Designing an antibody against adenylate kinase isoenzyme 6

The surface that this antibody covers on adenylate kinase isoenzyme 6 is made of several helices, a neighboring stretch of strand and the loops among them. It is rich in aspartate and glutamate, with a few hydrophobic side chains and an arginine in their midst. The binder is an Fv, a heavy and a light variable domain paired together. All structures here are computed, so every effect on binding is a prediction and not a measurement.

Target sequence: MKRPNILLTGTPGVGKSTLGKELSTRTGLSYVNVGELAQEGQLYDGYDEEYQCPILDEDRVVDELDEKMEEGGVIVDYHGCDLFPERWFHIVFVLRTDNTQLYTRLESRGYTGKKLHDNVQCEIFQTIYEEAMEAYREEIVHQLPNNTPEELEQNLEQITQWTEQWIKDHN

Starting design: VH: QVQLVQSGAEVKKPGASVKVSCKASGYIGRFYLIHWVRQAPGQGLEWMGYIEFRRGRTKYNEKFKGKATMTSDTSASTAYMELSSLRSDDTAVYYCARSKRNSRAMDYWGQGTTVTVSS VL: DIVMTQSPSTLSASVGDRVTITCKASQSISLYLAWYQQKPGKAPKLLISDASTLQSGVPSRFSGSGSGTEFTLTISSLQPDDFATYFCQQVKTSPYTFGQGTKLEIK

The predicted pose of the binder on its target:
């Protein structure tokens, strides 16, 4: 049985992991958090002194996921979209959160200074959405507001329905 | 639409350096890599490395580490590659080429720059 | 480094022929394979990415197939404009190595 691959992307704090985990439960698709994958596998090549974080080894991240993505039925959670082969994903969702809410969420999670500012600026300028539109075919890229529990539920229902229809259309 | 225009042919003596430029005529987005590829006379293609155009991060073929230095100037929409300590076997056509990060297939190529190293 | 081996090195064919060029990788590269066409004195031109995805503006007589270690470029009905040298390239693992090339000549 063929099952789709989904990219969930967006600025940190927009709710990707919450949506992705619940979507996995409802659809049976496998959830992968790239940040956790990289940490567990130590998939790094260098260190970014400006942001004080490890730099992903993109080749190794892709190698770790390649077989799973070929099998299909994967939800990938990652704040970027420029790493992954275009052929991996059947649909790309860019989660969006109002700037004020995002600021509050990131601040409450302990983000401060440059890191807080840069992430909020990223969302203000729609950076992740524009990156997705450059990386993937326009027709598979969709923005979803994710500000409230009600919007989260609506997103879950919409994506679940899309997944069921995709499976029907390809089997 | 992007066109990549490279600097003109260079003739150099052994031991010298050369800096080849690669100017993009259109917008180069955040995701694009500029690769450098060489082709010695009558030979095939050899990948030398890339630079992330806007971020400036590089990845080199180990063979060219210490020989090639890749940089970018986003305000001038130009990537550069400098070859140091030139030898006669550095004689080749050097191409720049663009790819999306997530594709790595080079969809637009510069016209090539011939570098000749002779005494 | 992953070695890419093309065959044949030279291929003679006539307009209208179906031609096939193969590319073998020394280890699995999954679908991370591109095909390029190069004419004398010109830069290479991308034909196919991801083993089988035809680039915009490339005639539909070109097709690619394969995965893992063996890949094929096919021209279904050769045209005069197709006489050139063809290269495969793996883009899975740095360094992103090319095959040695296949020169397609008019018979």
């Amino acid at each position: 049985m063929k099952r789709p691959n989904i990219l969930l992307t967006g600025t940190p704090g927009v709710g990707k992991s919450t949506l992705g985990k619940e979507l996995s439960t409802r659809t049976g698709l496998s959830y992968v958090n790239v940040g956790e994958l990289a940490q567990e596998g130590q998939l790094y090549d260098g260190y970014d002194e400006e942001y004080q974080c490890p730099i992903l080894d993109e080749d190794r991240v892709v190698d770790e996921l390649d077989e799973k993505m070929e099998e299909g039925g994967v939800i990938v959670d990652y704040h970027g979209c420029d790493l992954f082969p275009e052929r991996w994903f059947h649909i790309v969702f860019v989660l969006r959160t109002d700037n004020t809410q995002l600021y509050t969420r990131l601040e409450s999670r302990g983000y401060t200074g440059k890191k807080l500012h840069d992430n909020v600026q990223c969302e203000i300028f729609q950076t992740i959405y524009e990156e997705a539109m450059e990386a993937y075919r326009e027709e598979i890229v969709h923005q979803l507001p994710n500000n409230t529990p009600e919007e989260l539920e609506q997103n879950l229902e919409q994506i679940t329905q899309w997944t069921e229809q995709w499976i029907k259309d390809h089997n | 639409q992007v066109q990549l225009v490279q600097s003109g042919a260079e003739v150099k003596k052994p031991g010298a350096s050369v800096k080849v430029s690669c100017k993009a005529s259109g917008y180069i987005g955040r995701f694009y890599l500029i690769h450098w590829v060489r082709q010695a006379p009558g030979q095939g293609l050899e990948w030398m490395g890339y630079i992330e155009f806007r971020r400036g991060r590089t990845k080199y073929n180990e063979k060219f580490k210490g020989k090639a230095t890749m940089t970018s100037d986003t305000s001038a929409s130009t990537a550069y590659m400098e070859l140091s300590s030139l030898r006669s076997d550095d004689t080749a056509v050097y191409y720049c080429a663009r790819s999306k990060r997530n594709s790595r297939a080079m969809d637009y190529w510069g016209q090539g720059t011939t570098v000749t190293v002779s005494s | 480094d992953i070695v890419m081996t093309q065959s044949p090195s030279t291929l003679s064919a006539s307009v209208g022929d179906r031609v096939t060029i193969t590319c073998k990788a020394s280890q699995s590269i999954s679908l991370y394979l591109a095909w390029y066409q190069q004419k004398p004195g010109k830069a290479p031109k991308l034909l196919i990415s991801d083993a089988s995805t035809l680039q915009s503006g490339v005639p539909s007589r070109f097709s690619g197939s394969g995965s893992g270690t063996e890949f094929t470029l096919t021209i279904s009905s050769l045209q005069p404009d197709d006489f050139a040298t063809y290269f495969c390239q793996q883009v899975k693992t740095s360094p992103y190595t090319f095959g040695q090339g296949t020169k397609l000549e008019i018979k």

Residues are numbered sequentially along each chain, not by an antibody convention. At the start, the third heavy-chain loop reaches target Glu58, Asp59 and the loop from Asp82 to Phe84. The first heavy loop lies against target Glu131, Glu134 and Ala135, while the light chain covers target Val62, Asp66, Pro85 and Arg87.

1. What happens when heavy R57H is combined with light S30R/Y32W/T53K? Heavy Arg57 forms a salt bridge with target Glu58, and light Ser30 hydrogen-bonds to target Asp66. Light Tyr32 rests against target Val62, Asp66, Pro85 and Arg87, with hydrogen bonds to Asp66 and Arg87, while light Thr53 has no steady partner. The modelled interaction gets stronger, and this becomes the best design so far. Light Arg30 now pairs with target Glu67 and Glu70, and light Lys53 with target Glu86. Light Trp32 covers the same patch as the tyrosine, without the hydrogen bond to Arg87. Heavy His57 lets go of Glu58 and heavy Arg55 loses its bridge to target Asp82, while heavy Tyr32 gains a hydrogen bond to target Glu134. The new charge pairs plausibly outweigh the losses, though no single swap can take the credit.

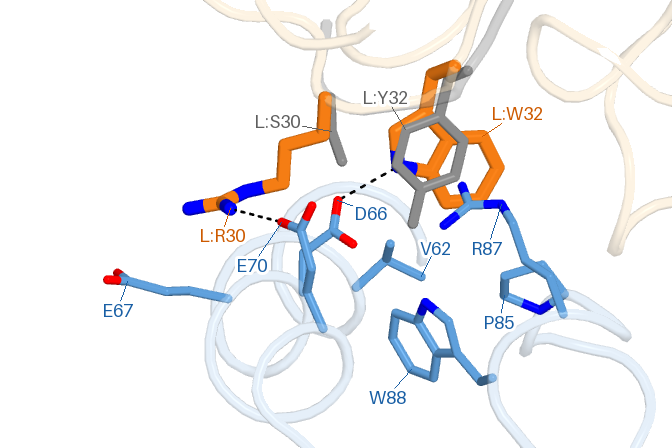
Light Y32W and S30R near target Val62, Asp66, Glu67, Glu70, Pro85 and Arg87, with old side chains in gray, new ones in orange and target residues in blue. Only one of the repeated predictions is pictured each time, with dashes for its possible hydrogen bonds; the description keeps to bonds found in a majority of the models.

2. How does the design respond to light R30N/K92H/T93Y/S94Y? Light Arg30 bridges to target Glu67 and Glu70, and light Lys92 to target Asp63. Light Thr93 and Ser94 only graze target Asp63 and Asp59, respectively. Predicted binding is far weaker, and the swaps are dropped. Asn30 hydrogen-bonds to target Asp66, His92 to Asp63 and Asp66, and the tyrosines lie against Asp63 and Asp59. However, the salt bridges of the replaced residues are gone, as is the one from heavy Lys59 to target Asp59. Neutral contacts seem a poor substitute for charge pairing here, although the trial cannot apportion the loss.

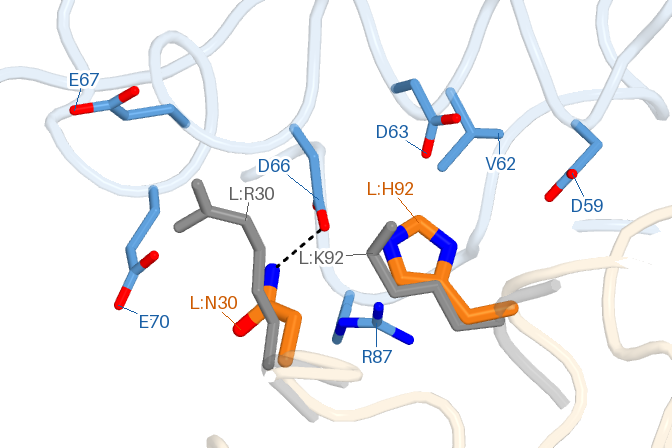
Light R30N and K92H with target Asp63, Asp66, Glu67 and Glu70.

3. Heavy Tyr32 hydrogen-bonds to target Glu134, so what does heavy Y32N do? Predicted binding stays about the same, and the tyrosine is retained. The shorter asparagine finds no lasting contact. Heavy Phe31 also slips off Glu134, while heavy Arg101 settles against target Leu83. The tyrosine's hydrogen bond probably adds little, perhaps because water can serve the glutamate about as well.

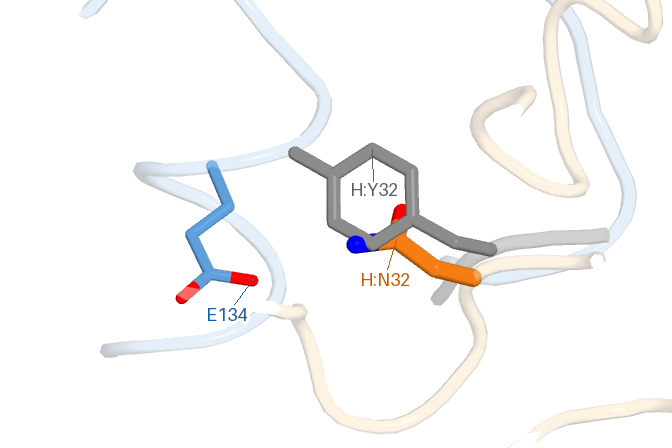
Heavy Y32N beside target Glu134.

4. What if light W32Y restores the starting residue? The tryptophan covers target Val62, Asp66, Pro85 and Arg87 and hydrogen-bonds to Asp66. The modelled interaction is essentially unchanged, so Trp32 stays. Tyrosine covers the same residues and regains its hydrogen bond to Arg87, while light Arg30 loses its bridge to target Glu67 and light Asp50 sits less snugly against Arg87. Either aromatic ring appears to suit this patch, which suggests that the gain in trial 1 comes from among the other swaps.

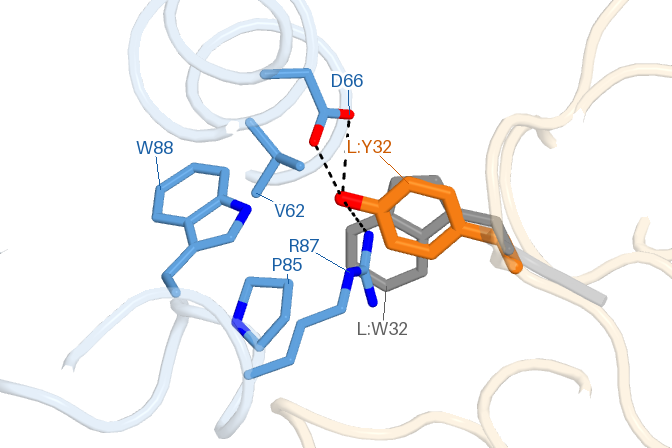
Light W32Y with target Val62, Asp66, Pro85, Arg87 and Trp88.

5. What follows from heavy R104V, at a third-loop position that forms a salt bridge with target Asp59? The result is a large predicted loss, and the arginine is kept. Valine makes no steady contact with the target, and a new bridge from light Arg30 to target Asp66 does not compensate. Because this swap comes alone, it points clearly to the position. A long, positive side chain is probably needed to reach Asp59, and valine has neither the length nor the charge.

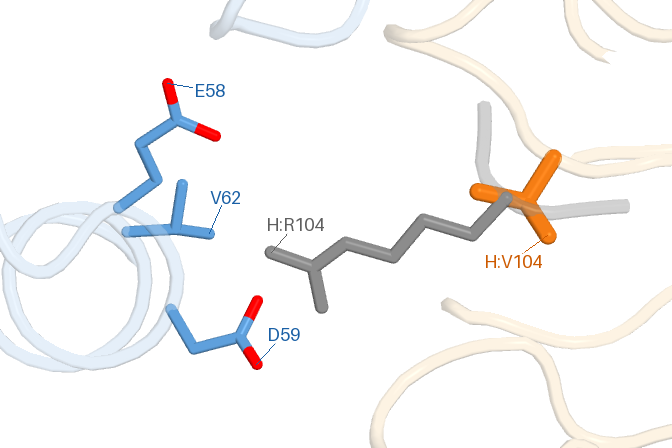
Heavy R104V with target Glu58, Asp59 and Val62.

6. Heavy Phe31 leans on target Asp82 and Glu134; how does heavy F31M fare? This swap is predicted to boost binding, and it joins the best design so far. Methionine keeps those contacts and also reaches target Ala135. Nearby, heavy Tyr32 closes against Glu134 and heavy Arg101 against Asp82. A flexible, unbranched side chain may fit between the target's loop and helix more easily than a rigid ring, letting its neighbors settle as well.

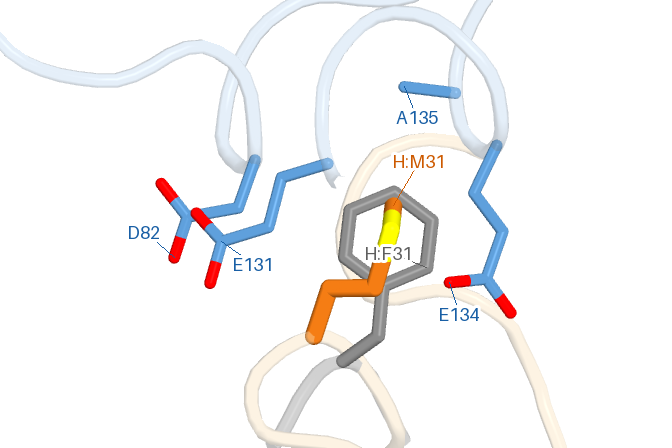
Heavy F31M with target Asp82, Glu131, Glu134 and Ala135.

7. Does light L31Q matter, given that the leucine lies against target Arg87? There is no appreciable predicted change, and leucine remains. Glutamine stays against Arg87 and adds a hydrogen bond to it. A polar group must give up water to make such a bond, so the benefit and the cost may roughly cancel.

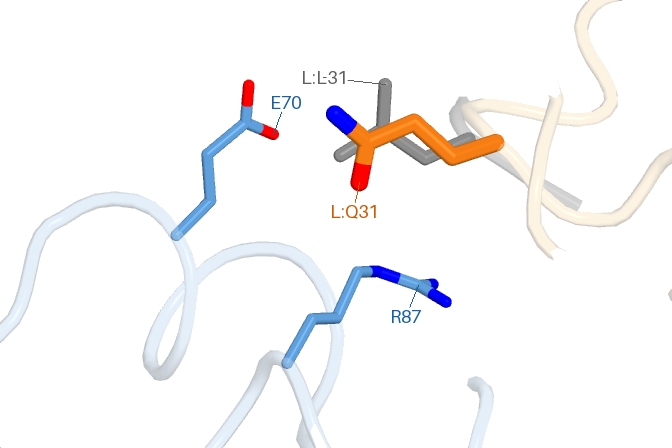
Light L31Q with target Glu70 and Arg87.

8. What comes of heavy Y32A/N102T together with light W32Y/K53T? Heavy Tyr32 touches and hydrogen-bonds to target Glu134. Heavy Asn102 nestles against target Leu83 and Phe84, bonds backbone to backbone with Asp82, and hydrogen-bonds to the backbones of Phe84 and Ala135. Light Trp32 meets target Val62, Asp66 and Pro85, and light Lys53 pairs with target Glu86. The modelled interaction gets much weaker, and none of these swaps is carried forward. Thr102 touches Asp82 and Phe84 but makes none of the asparagine's hydrogen bonds. Heavy Ala32 and light Thr53 lose hold of the target, while light Tyr32 still covers its patch. Heavy Tyr27 takes over Glu134, and heavy Arg30 shifts from target Glu131 to Glu130. Since trials 3 and 4 show tolerance at position 32 of each chain, N102T and K53T are the likelier causes, but neither is isolated.

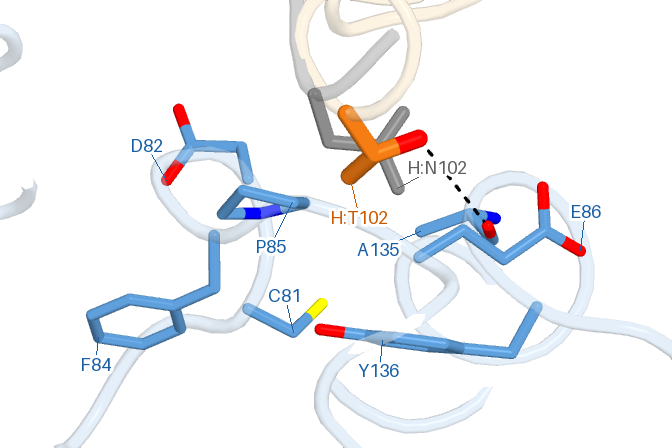
Heavy N102T with target Asp82, Phe84, Pro85, Ala135 and Tyr136.

9. Light Asp50 sits against target Arg87 and forms a salt bridge with it, so what is the effect of light D50Y? Predicted binding is much weaker, and the aspartate stays. Tyrosine still touches Arg87 but cannot pair with its charge, and light Leu31 loses contact with that arginine too. Light Arg30 gains a bridge to target Asp66, without rescuing the design. Acidic as the surface is overall, this spot is positive and seems to call for a compact negative partner; the ring's bulk may add to the loss.

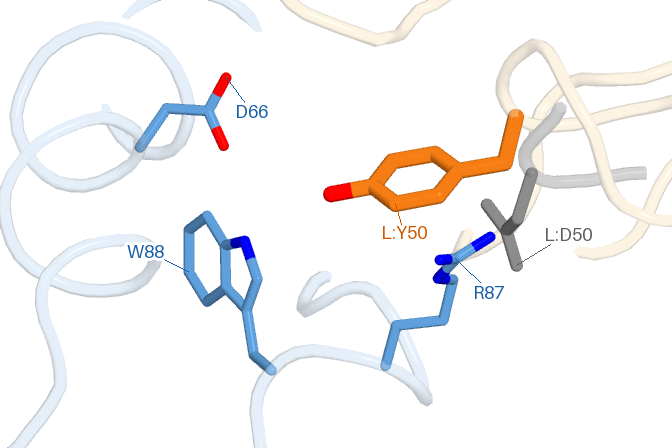
Light D50Y with target Asp66, Arg87 and Trp88.

10. What about light Y96F, which removes the hydroxyl from a tyrosine that hydrogen-bonds to target Asp59? The modelled interaction holds about level, and Tyr96 is kept. Phenylalanine has no steady target contact, while light Arg30 again picks up target Asp66. The hydrogen bond looks dispensable, in contrast to the salt bridge that heavy Arg104 makes with the very same Asp59.

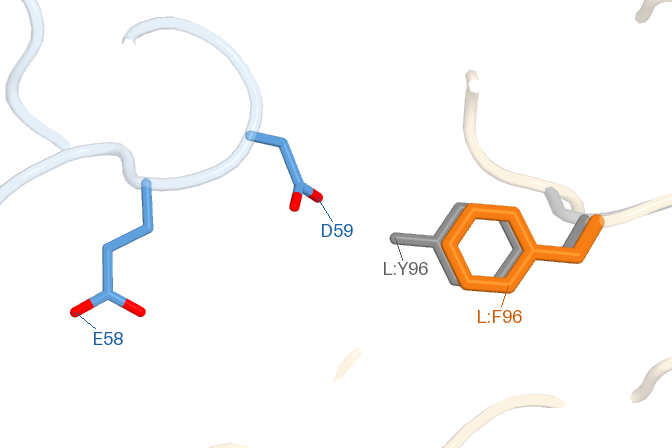
Light Y96F with target Glu58 and Asp59.

11. Light Ser94 only brushes target Asp59; what does light S94K bring? It brings a predicted gain, and the lysine enters the best design so far. Lys94 forms salt bridges with target Glu58 and Asp59, lies against Asp59 and makes a backbone hydrogen bond to it. Heavy Tyr50 now hydrogen-bonds to Glu58, and heavy His57 engages target Asp48. Heavy Glu52 no longer sits close to the like charge of Glu58, though heavy Asn102 gives up its bond to the target's Ala135 backbone. The likely explanation is direct charge pairing, helped by a better arrangement of the nearby heavy loop.

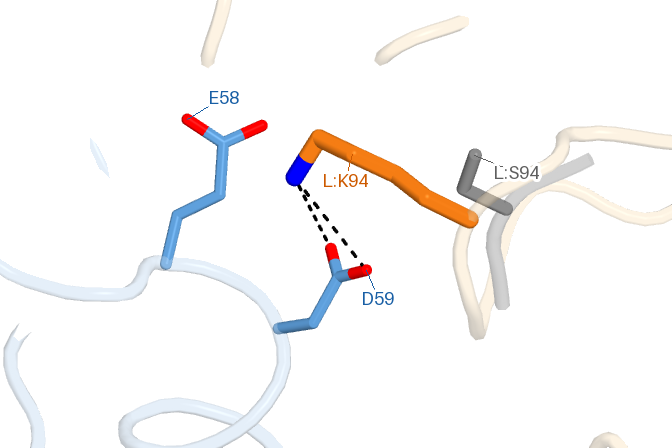
Light S94K with target Glu58 and Asp59.

12. With heavy Tyr50 hydrogen-bonded to target Glu58, how does heavy Y50H turn out? The swap is predicted to diminish binding and is set aside. His50 makes no lasting contact, and heavy His57 comes away from target Asp48 and Ile55, although heavy Asn102 recovers its bond to target Ala135. Histidine is probably too short to reach Glu58, and the tyrosine may also help position the surrounding loop.

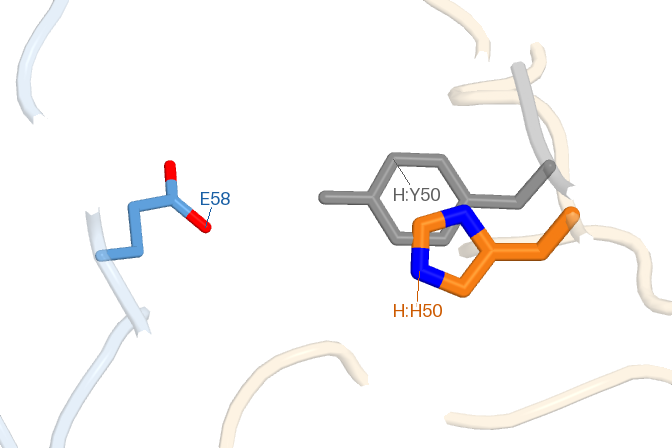
Heavy Y50H beside target Glu58.

13. And what if heavy Y50D replaces that same partner of target Glu58? Predicted binding is weaker, so Tyr50 remains. Aspartate has no steady target contact, heavy His57 again loses target Asp48 and Ile55, and heavy Glu52 is back near Glu58. Light Trp32 gains contact with target Arg87 and heavy Asn102 with target Ala135, but these do not make up the difference. Charge repulsion may contribute, yet histidine also brings a predicted loss, so the simpler inference is that the tyrosine's reach and bulk matter.

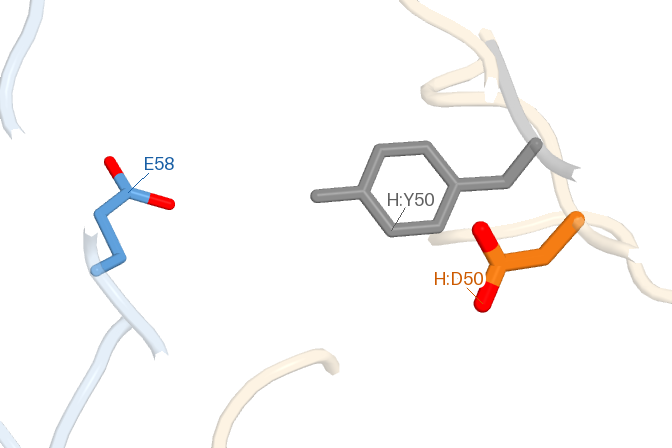
Heavy Y50D beside target Glu58.

14. Where does light K94T lead, when the lysine pairs with target Glu58 and Asp59? The modelled interaction gets weaker, and the lysine is retained. Threonine, like the earlier serine, merely skims Asp59. Heavy Tyr50 loses Glu58, heavy His57 loses target Asp48, and heavy Glu52 returns to the vicinity of Glu58. This mirrors trial 11 and supports the idea that the lysine organizes these contacts in a way a small hydroxyl side chain cannot.

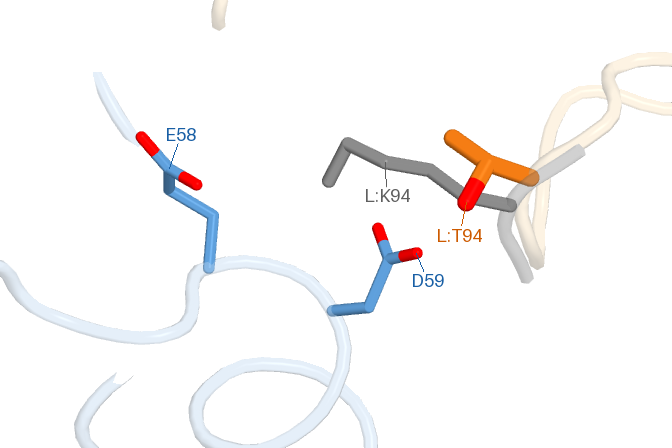
Light K94T with target Glu58 and Asp59.

15. What does heavy R55N change, at an arginine in only glancing contact with target Asp82? Predicted binding hardly moves, and the swap is not adopted. Asparagine has no steady partner, while heavy Met31 gains contact with target Glu131. A positive charge seems to add little just by being near this surface when it is not held in a salt bridge.

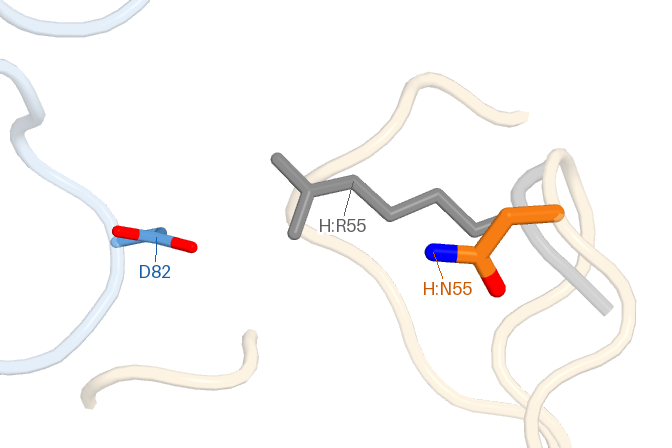
Heavy R55N beside target Asp82.

The best design overall is the one from trial 11, carrying heavy F31M/R57H and light S30R/Y32W/T53K/S94K. Its predicted binding is far stronger than that of the starting design, and its interface is modelled with confidence.

Final design: VH: QVQLVQSGAEVKKPGASVKVSCKASGYIGRMYLIHWVRQAPGQGLEWMGYIEFRRGHTKYNEKFKGKATMTSDTSASTAYMELSSLRSDDTAVYYCARSKRNSRAMDYWGQGTTVTVSS VL: DIVMTQSPSTLSASVGDRVTITCKASQSIRLWLAWYQQKPGKAPKLLISDASKLQSGVPSRFSGSGSGTEFTLTISSLQPDDFATYFCQQVKTKPYTFGQGTKLEIK

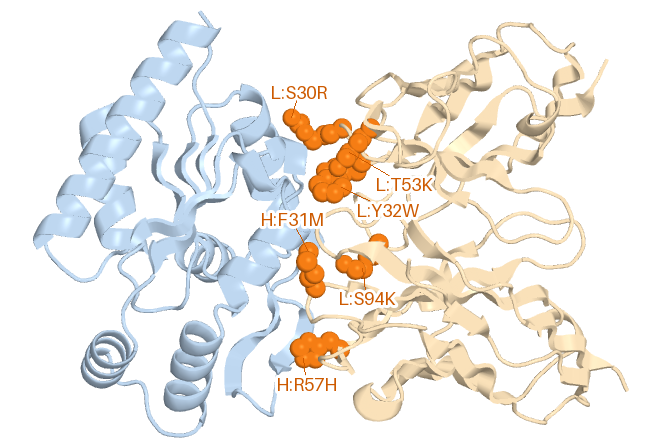
The whole final complex, with the target in pale blue, the binder in pale orange and the side chains that differ from the start as orange spheres.

What, then, does this target want from a binder? The predictions favor long, positive side chains placed where they can pair with its carboxylates. The clearest cases are heavy Arg104 at target Asp59 and light Lys94 at target Glu58 and Asp59. Light Arg30 at target Asp66 and Glu70, light Lys92 at Asp63 and light Lys53 at Glu86 fit the pattern, though they are tested only in groups. Opposite target Arg87 the preference reverses, and light Asp50 is favored.

Among the uncharged positions, the predictions favor a flexible methionine at heavy 31 and a tyrosine at heavy 50, and they accept either tryptophan or tyrosine at light 32. With less certainty, they favor an asparagine at heavy 102 to bond with the backbone of the target's loop. Heavy 32 and 55 and light 31 and 96 tolerate the single swaps tried, so a hydrogen bond gained or lost is a poor guide by itself. What the predictions warn against is shortening heavy Tyr50 or trading a well-placed salt bridge for a neutral side chain, even one that still touches the target.